Substitutions in an antibody Fv modelled against an ABM domain-containing protein

The starting design was an antibody Fv that sat against a largely helical surface of its target, an ABM domain-containing protein. All structures were predicted, and the binding outcomes were computed from their interfaces rather than measured.

Starting design: VH: QVQLVQSGAEVKKPGASVKVSCKASGYTFTDYMINWMRQAPGQGLEWMGWIWPGYSITTYADKFQGRVTFTLDTSISTAYMELSRLRSDDTAVYYCARDASDKDDVGPAFGIWGQGTLVTVSS VL: DVVMTQSPLSLPVTLGQPASISCRSSQSLLDVEGGNFLHWYLQKPGQSPQLLIYLASKRASGVPDRFSGSGSGTDFTLKISRVEAEDVGVYYCMQEEVFPWTFGQGTKLEIK

Target: MFVRIVKMSFHPEKIEAFLFNFNEKKEFIRKSAGCRLLELYRDKTNPSIFFTYSYWDTEQDLENYRNSDLFKGVWAKTKVLFNDKPQAWSLDKLTSLP

Predicted complex (target, then binder):
């Protein structure tokens, strides 16, 4: 199990379209094979900056999702709303404290 | 069957405006973005921008900002492109194309194109 | 803007022979989610463009398997394993990674 983080930045006037598109699809994304968690965050200082935080069982599960029709459609509709290049990280969890 | 049908050819003088229509059928109009492109005679393709009917939001390529406006009539599933202050180098075939969606499409890119509308700008 | 450079610009080919078209971008088209947002279109004489290949390598619905796309980052190739008469037209690559979306200048394929 590993963590996937994606940072996105949007034009202010396009944030509502992003949120609507994400909310329409979030449950389908969460049900993808190997996905164990999906969360959306917004930066407290710059409201145009968002992060998705997700758990995946394996890198192959994430790769299968990224090649799916679901992802291709969601990402294509999301990326047209960006005001800056997105960034992404796949992370090992080194410590977790309850 | 999914179709985009555009309005007919137009002849305009420099300084005028033109409004090209793009009528969609065979799918839910609000679910897909409409992109606009143009092609000058003997030249390549140029992207002008997009409109997303479901949210009524637009993006214009910087080159056309201030001269182009995209609008909609959702009651008849029609998108419009209006280009103002026409110049002779605006002579081109104008195309609308449907962008990708996660509902029925396997990916991004312009999968469905209108037939094109020739706009000729001459004095 | 991202510049898309195609080569060759003119491609005469004998029927039944392979053809290869190159497309190079001035910056990487590799998305953070691992896809290459590079697409290929064919514009047959007198027609609107039609999608052939999307995301560098995926064939659009109804496109014959003699068409294939490859490449990543900045260098992309469209191949036709055996050229047929119906393949005549102008081929465009287009990038959908960095606004504004941009096309290559086109490659005219002709039967010689």
């Amino acid at each position: 199990m590993f963590v996937r983080i994606v940072k996105m930045s949007f034009h202010p006037e396009k944030i509502e379209a992003f949120l609507f598109n994400f909310n329409e699809k979030k449950e389908f994304i969460r049900k993808s094979a190997g996905c164990r968690l999906l969360e959306l965050y917004r930066d407290k200082t710059n409201p145009s900056i968002f992060f998705t935080y997700s758990y995946w069982d394996t890198e192959q599960d994430l790769e299968n999702y990224r090649n799916s029709d679901l992802f291709k459609g969601v990402w294509a509709k999301t990326k047209v709303l960006f005001n800056d290049k997105p960034q992404a990280w796949s992370l090992d969890k080194l410590t977790s404290l309850p | 069957q999914v179709q985009l049908v555009q309005s007919g050819a137009e002849v305009k003088k420099p300084g005028a405006s033109v409004k090209v229509s793009c009528k969609a059928s065979g799918y839910t109009f609000t679910d897909y973005m409409i992109n606009w492109m143009r092609q000058a005679p003997g030249q390549g393709l140029e992207w002008m921008g997009w409109i997303w009917p479901g949210y009524s939001i637009t993006t214009y390529a910087d080159k056309f900002q201030g001269r182009v406006t995209f609008t909609l009539d959702t009651s008849i599933s029609t998108a419009y492109m209006e280009l103002s202050r026409l110049r002779s180098d605006d002579t081109a075939v104008y195309y609308c194309a449907r962008d990708a969606s996660d509902k029925d499409d396997v990916g991004p890119a312009f999968g469905i194109w209108g037939q094109g509308t020739l706009v000729t700008v001459s004095s | 803007d991202v510049v898309m450079t195609q080569s060759p610009l003119s491609l005469p080919v004998t029927l039944g022979q392979p053809a290869s078209i190159s497309c190079r971008s001035s910056q990487s088209l590799l998305d953070v989610e691992g896809g290459n947002f590079l697409h290929w279109y064919l514009q047959k004489p007198g027609q609107s463009p039609q999608l052939l290949i999307y995301l560098a390598s995926k064939r659009a619905s109804g496109v014959p398997d003699r068409f294939s796309g490859s490449g990543s980052g900045t260098d992309f190739t469209l191949k036709i394993s055996r050229v047929e008469a119906e393949d005549v037209g102008v081929y465009y690559c287009m990038q959908e990674e960095v606004f504004p979306w941009t096309f290559g200048q086109g490659t005219k394929l002709e039967i010689k």

Numbering is sequential along each chain. H: and L: mark the binder's heavy and light chains, and unprefixed residues belong to the target. CDR-H2 lay against Lys14, Ala17, Phe20, Lys77 and Leu81, while H:Met33, H:Trp50 and L:Trp101 gathered around Val80. CDR-L1 covered Trp75 and reached Arg4 and Arg66, and CDR-L3 held Lys79. Each variant was made from and compared with the baseline, the best design up to that point.

(1) Serine was put in place of L:Glu33, which formed salt bridges with Arg4 and Arg66 and rested against Phe71 and Trp75. Predicted affinity fell sharply. The Fv could not be placed reliably, probably because a short, neutral side chain cannot bridge the arginines.

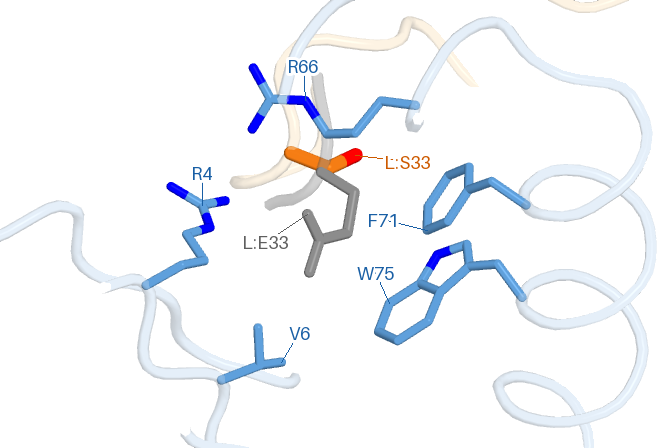
Serine (orange) in place of L:Glu33 (gray), overlaid on the baseline pose, with target residues including Arg4 and Arg66 in blue. Throughout, dashed lines are the polar contacts of just the one model drawn; the description keeps to bonds found in a majority of the models.

(2) This variant had tyrosine in place of H:Asp105, a CDR-H3 residue that grazed Asp69. It was a better predicted binder and became the baseline. The ring lay against Asp69, Lys72 and Gly73, so the gain plausibly came from added packing and the removal of one acid from beside another.

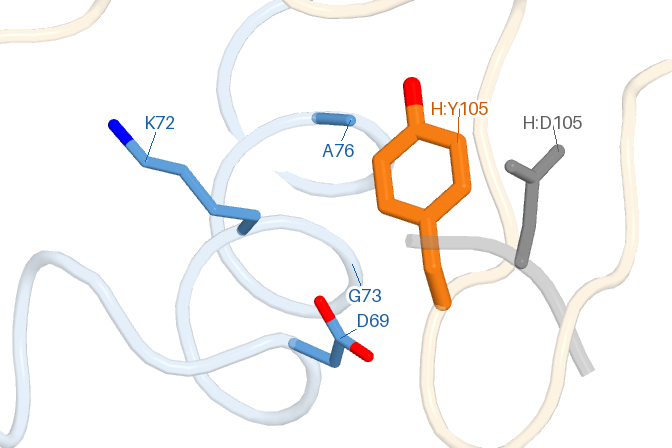
Tyrosine in place of H:Asp105, with Asp69, Lys72 and Gly73.

(3) Four substitutions were combined: isoleucine in place of H:Met33, threonine in place of H:Val106, serine in place of L:Lys58 and aspartate in place of L:Glu97. The old residues respectively met Val80, brushed Gly73 and Lys77, paired with Asp69 and paired with Lys79. Predicted affinity was essentially unchanged, and the baseline stood. H:Ile33 still met Val80, and L:Asp97 bridged Lys79 and Lys85. New salt bridges, including those from CDR-H3 to Glu24 and Lys77, may have offset losses such as the Asp69 pairing.

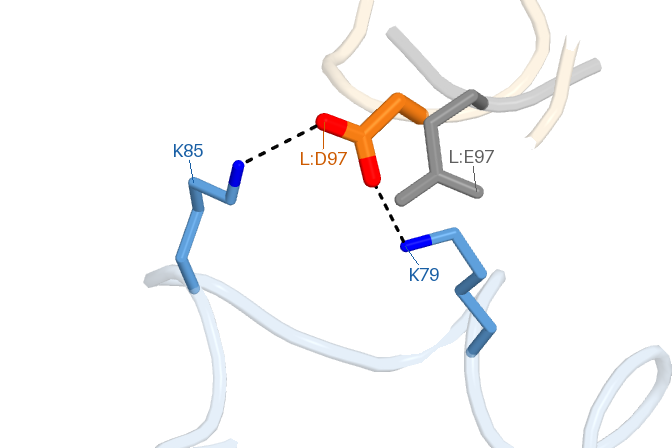
Aspartate in place of L:Glu97, with Lys79 and Lys85.

(4) Phenylalanine was tried in place of L:Glu33, the partner of Arg4 and Arg66. The modelled interaction became much weaker, with no dependable binding geometry. Although Phe71 and Trp75 offered aromatic neighbours, a ring apparently could not replace the charge pairing.

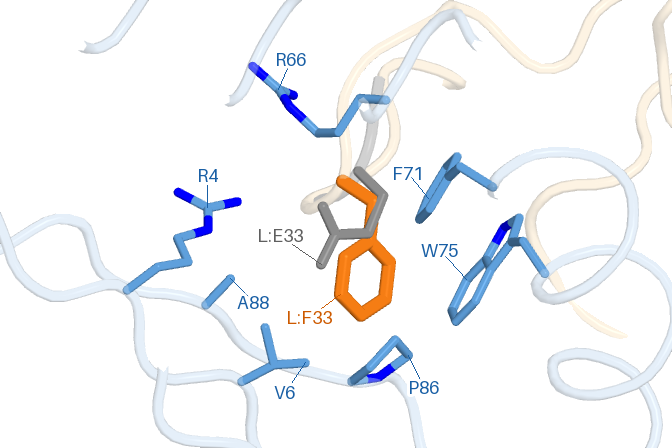
Phenylalanine in place of L:Glu33, with Arg4, Arg66, Phe71 and Trp75.

(5) In CDR-H2, tyrosine stood in place of H:Trp52, which leaned on Lys77 and Leu81. The predicted effect was strongly negative, and the Fv's position became uncertain. The smaller, more polar ring may have covered these side chains less well than the indole.

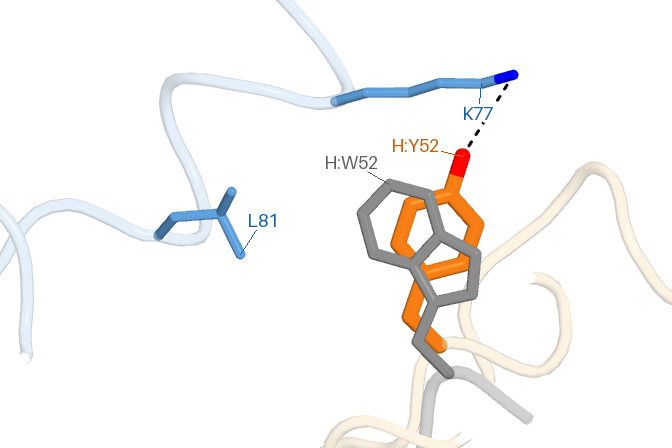
Tyrosine in place of H:Trp52, with Lys77 and Leu81.

(6) This variant carried phenylalanine in place of H:Tyr105, methionine in place of L:Glu33, glutamate in place of L:Lys58 and valine in place of L:Glu96. The tyrosine had covered Asp69, Lys72 and Gly73, while the others had engaged the two arginines, Asp69 and Lys79, respectively. It was a far poorer predicted binder and gave no trustworthy pose. Lost salt bridges and a new acid near Asp69 were likely contributors, though their effects could not be separated.

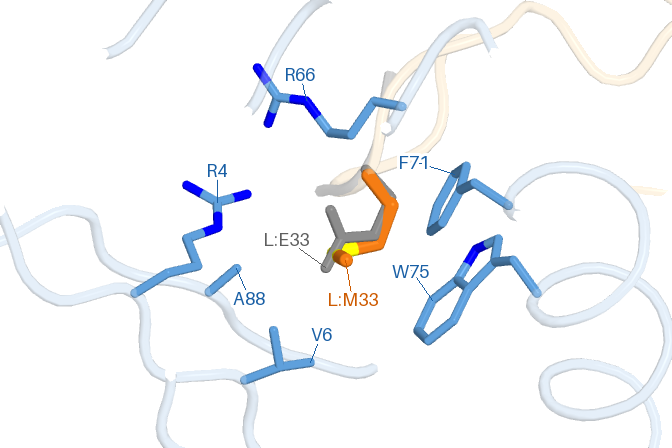
Methionine in place of L:Glu33, with Arg4, Arg66, Phe71 and Trp75.

(7) Serine was introduced in place of L:Gly34, which made only glancing contact with Arg66 and Lys72. Predicted affinity fell steeply, and no convincing placement emerged. Such light contacts did not explain the loss, but CDR-L1 may need glycine's small size or backbone freedom here.

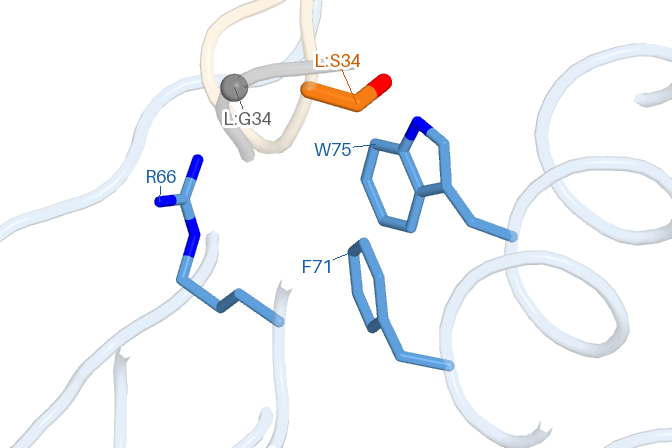
Serine in place of L:Gly34, with Arg66, Phe71 and Trp75.

(8) Aspartate in place of H:Ile57 and isoleucine in place of H:Tyr105 accompanied tyrosines in place of L:Phe99 and L:Trp101. H:Ile57 had touched Lys14, H:Tyr105 the helix around Lys72, and both light-chain rings Val80. The modelled interaction grew far weaker, leaving the pose unresolved. Disturbed nonpolar packing at Lys14 or Val80 was a possible cause, but no substitution was isolated.

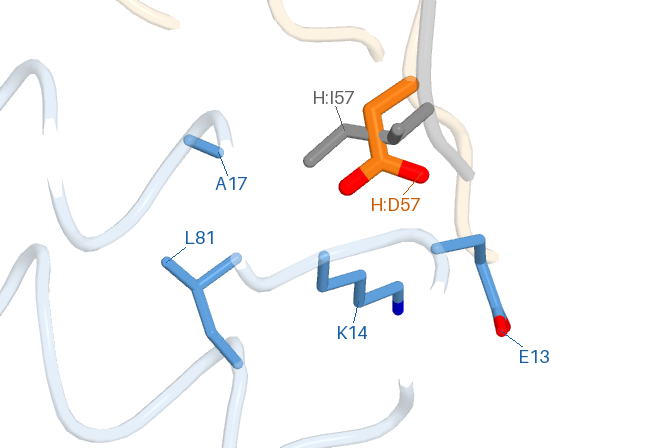
Aspartate in place of H:Ile57, with Glu13, Lys14 and Ala17.

(9) Isoleucine was put in place of L:Val32, which lay along Pro86, Gln87 and Ala88, and tyrosine in place of L:Phe99, which touched Val80. The predicted effect was positive, and both entered the baseline. L:Ile32 reached Trp75 but lacked valine's backbone hydrogen bonds with Arg4 and Arg66, while L:Tyr99 hydrogen-bonded to the Val80 backbone. Either new contact could have supplied the gain.

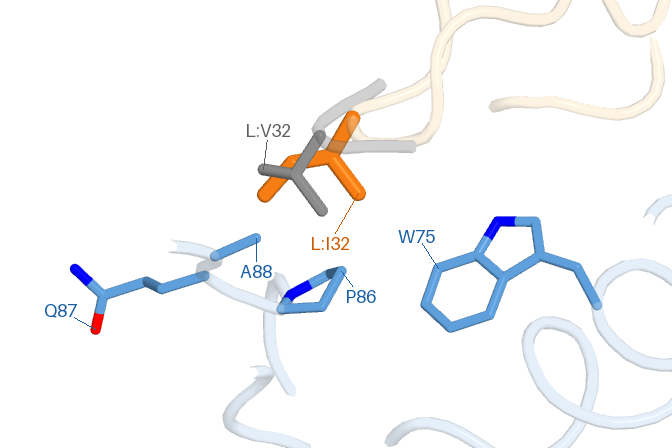
Isoleucine in place of L:Val32, with Trp75, Pro86, Gln87 and Ala88.

(10) The substitutions were tryptophan in place of H:Tyr55, asparagine in place of L:Glu33, lysine in place of L:Phe37 and tyrosine in place of L:Glu97. H:Tyr55 had covered Ala17 and Phe20, L:Phe37 had covered Trp75, Ala76 and Lys79, and the glutamates had paired with the arginines and Lys79. Predicted affinity fell heavily, and the complex could not be modelled with confidence. Removing two acids and adding a lysine probably suited this basic surface poorly.

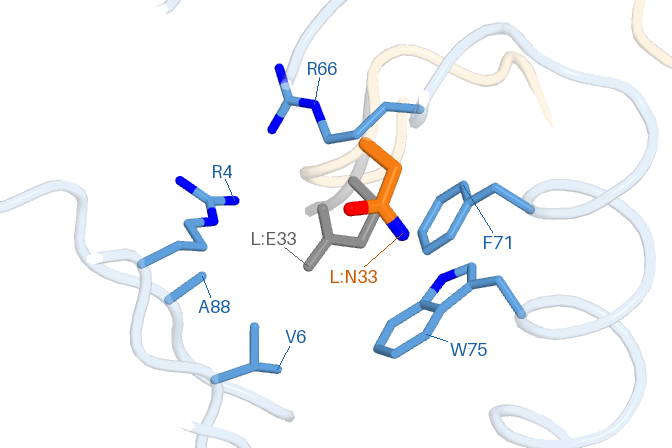
Asparagine in place of L:Glu33, overlaid on the baseline pose, with Arg4, Arg66 and Trp75.

(11) This variant had isoleucine in place of H:Tyr105, phenylalanine in place of H:Gly107, valine in place of L:Ile32 and leucine in place of L:Gly35. The tyrosine had met Lys72 and Ala76, and L:Ile32 had met Trp75 and Pro86 to Ala88. H:Gly107 had skimmed Ala76 and Lys77, whereas L:Gly35 had no consistent partner. The modelled interaction became stronger, and all four were carried forward. H:Ile105 and H:Phe107 lay against Asp69, L:Leu35 met Phe71 and Lys72, and L:Val32 regained a backbone hydrogen bond with Arg4. Packing at the former glycines may have helped, although neither was changed alone.

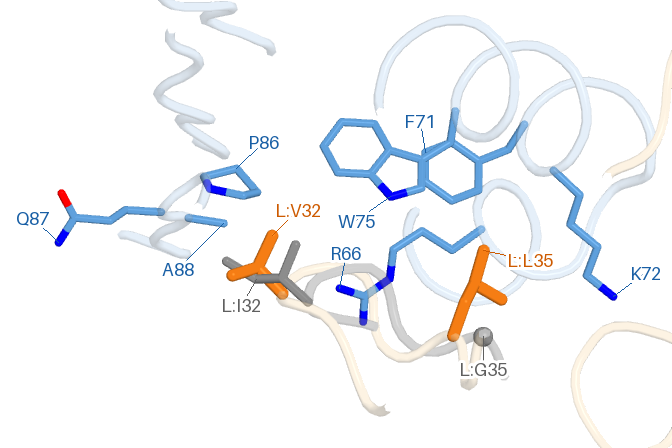
Valine in place of L:Ile32 and leucine in place of L:Gly35, with Phe71, Lys72, Trp75 and Pro86 to Ala88.

(12) Methionine in place of L:Val32, which contacted Arg4 and Pro86 to Ala88, was paired with tyrosine in place of L:Glu96, which made a backbone hydrogen bond with Lys79. The result was a poorer predicted binder. Methionine reached Trp75, but the hydrogen bonds with Arg4 and Lys79 disappeared and L:Phe37 left Trp75. The bulkier side chains may have displaced their neighbours.

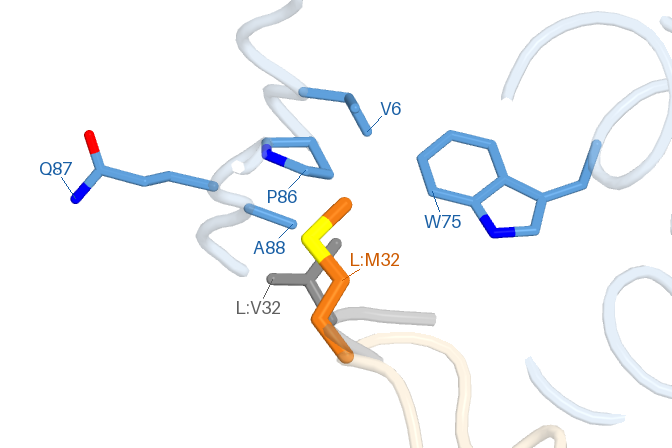
Methionine in place of L:Val32, with Trp75, Pro86, Gln87 and Ala88.

(13) Serine was tried in place of H:Val106, which rested on Lys77. The predicted effect was about neutral, and valine was retained. Serine only brushed Gly73 and Lys77, suggesting that the valine's packing contributed little.

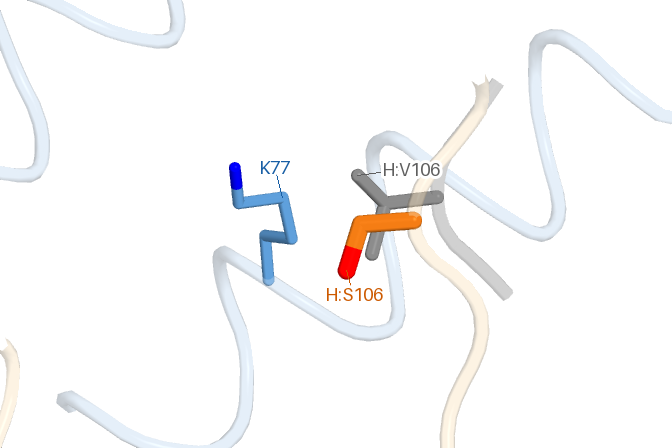
Serine in place of H:Val106, with Lys77.

(14) In CDR-L2, phenylalanine stood in place of L:Leu55, which touched Lys72. Predicted affinity rose, and this variant became the baseline. The ring settled on Ala76, while H:Phe107 gained contact with Gly73, H:Pro108 met Lys77, and L:Glu97 added a backbone hydrogen bond with Lys79. A closer fit along this helix seemingly outweighed some lost CDR-L1 contact with Arg4 and Arg66.

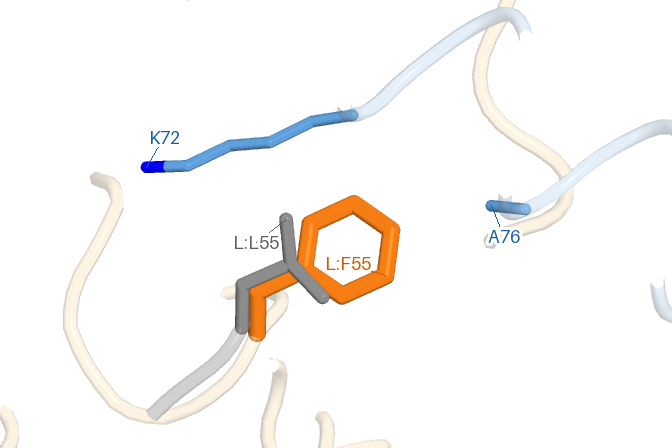
Phenylalanine in place of L:Leu55, with Lys72 and Ala76.

(15) This variant combined tyrosine in place of H:Met33, lysine in place of H:Tyr55, tryptophan in place of H:Val106 and glutamine in place of L:Glu97. Their respective partners had been Val80, Ala17 with Phe20, Lys77 and Lys79. The modelled interaction became much weaker. H:Tyr33 and H:Trp106 kept those partners, but H:Lys55 paired with Glu16 instead, and L:Gln97 scarcely reached Lys79. H:Asp99 also lost its salt bridge with Lys77. Together, the lost aromatic packing and charge pairs probably outweighed the new contacts.

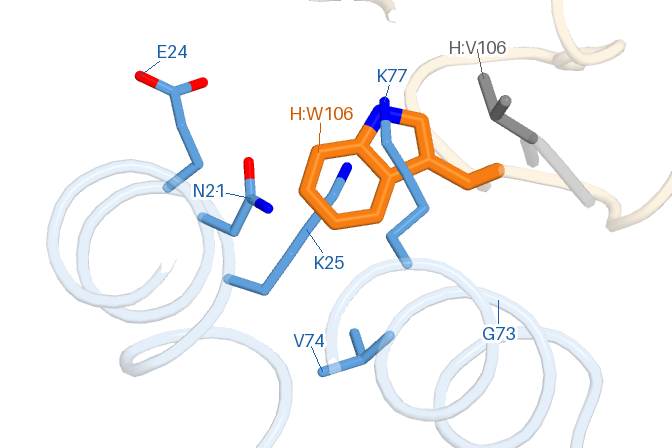
Tryptophan in place of H:Val106, with Gly73, Val74 and Lys77.

(16) Isoleucine was put in place of H:Pro108, which met Ala76, Lys77 and Val80, and aspartate in place of L:Glu33, which bridged Arg4 and Arg66. The predicted effect was large and negative. H:Ile108 lost Lys77, and L:Asp33 hydrogen-bonded with Trp75 but formed neither salt bridge. Aspartate was probably too short, although removing the proline may also have altered CDR-H3.

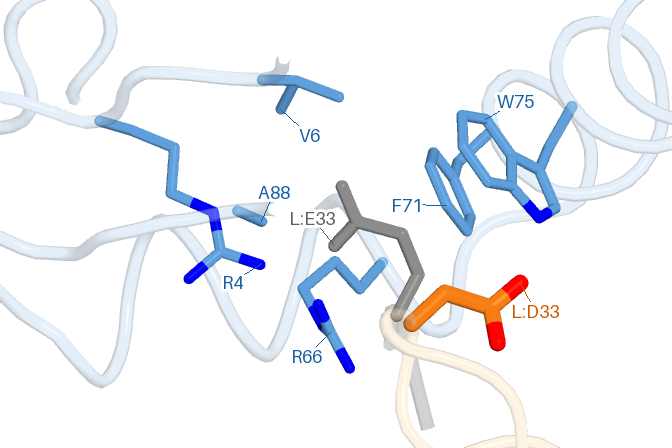
Aspartate in place of L:Glu33, with Arg4, Arg66, Phe71 and Trp75.

Variant 14 ranked highest and was a far better predicted binder than the starting design, with a confidently modelled interface. It differed from the start by carrying H:Ile105, H:Phe107, L:Leu35, L:Phe55 and L:Tyr99.

Final design: VH: QVQLVQSGAEVKKPGASVKVSCKASGYTFTDYMINWMRQAPGQGLEWMGWIWPGYSITTYADKFQGRVTFTLDTSISTAYMELSRLRSDDTAVYYCARDASDKDIVFPAFGIWGQGTLVTVSS VL: DVVMTQSPLSLPVTLGQPASISCRSSQSLLDVEGLNFLHWYLQKPGQSPQLLIYFASKRASGVPDRFSGSGSGTDFTLKISRVEAEDVGVYYCMQEEVYPWTFGQGTKLEIK

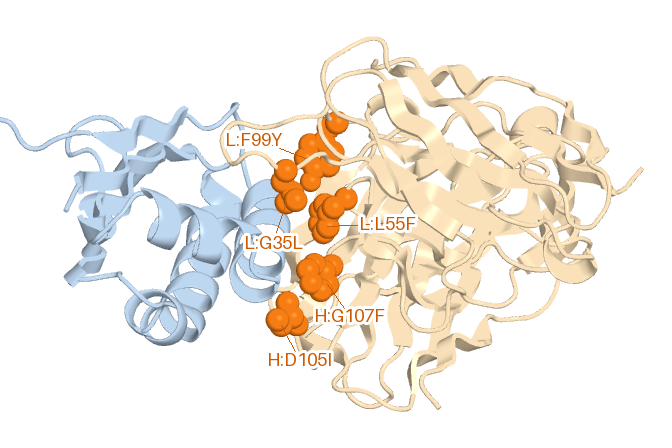
The final complex, with the target pale blue, the binder pale orange and the side chains that differ from the start as orange spheres.

The predictions favored a binder that pairs with the target's basic residues and covers the helical stretch from Asp69 to Leu81. The clearest preferences were glutamate at L:33, reaching Arg4 and Arg66, glycine at L:34, and tryptophan at H:52 against Lys77 and Leu81. Single substitutions also supported phenylalanine at L:55 and a bulky, uncharged residue rather than aspartate at H:105. Hydrophobic side chains at H:107 and L:35, valine or isoleucine at L:32, tyrosine at L:99 and an acid at L:97 facing Lys79 were supported only in combinations, while H:106 tolerated small polar residues. The models disfavored shortening or neutralizing L:Glu33, adding a side chain at L:Gly34 and shrinking H:Trp52, as well as combinations that put charged residues at the packing positions H:55, H:57 or L:37.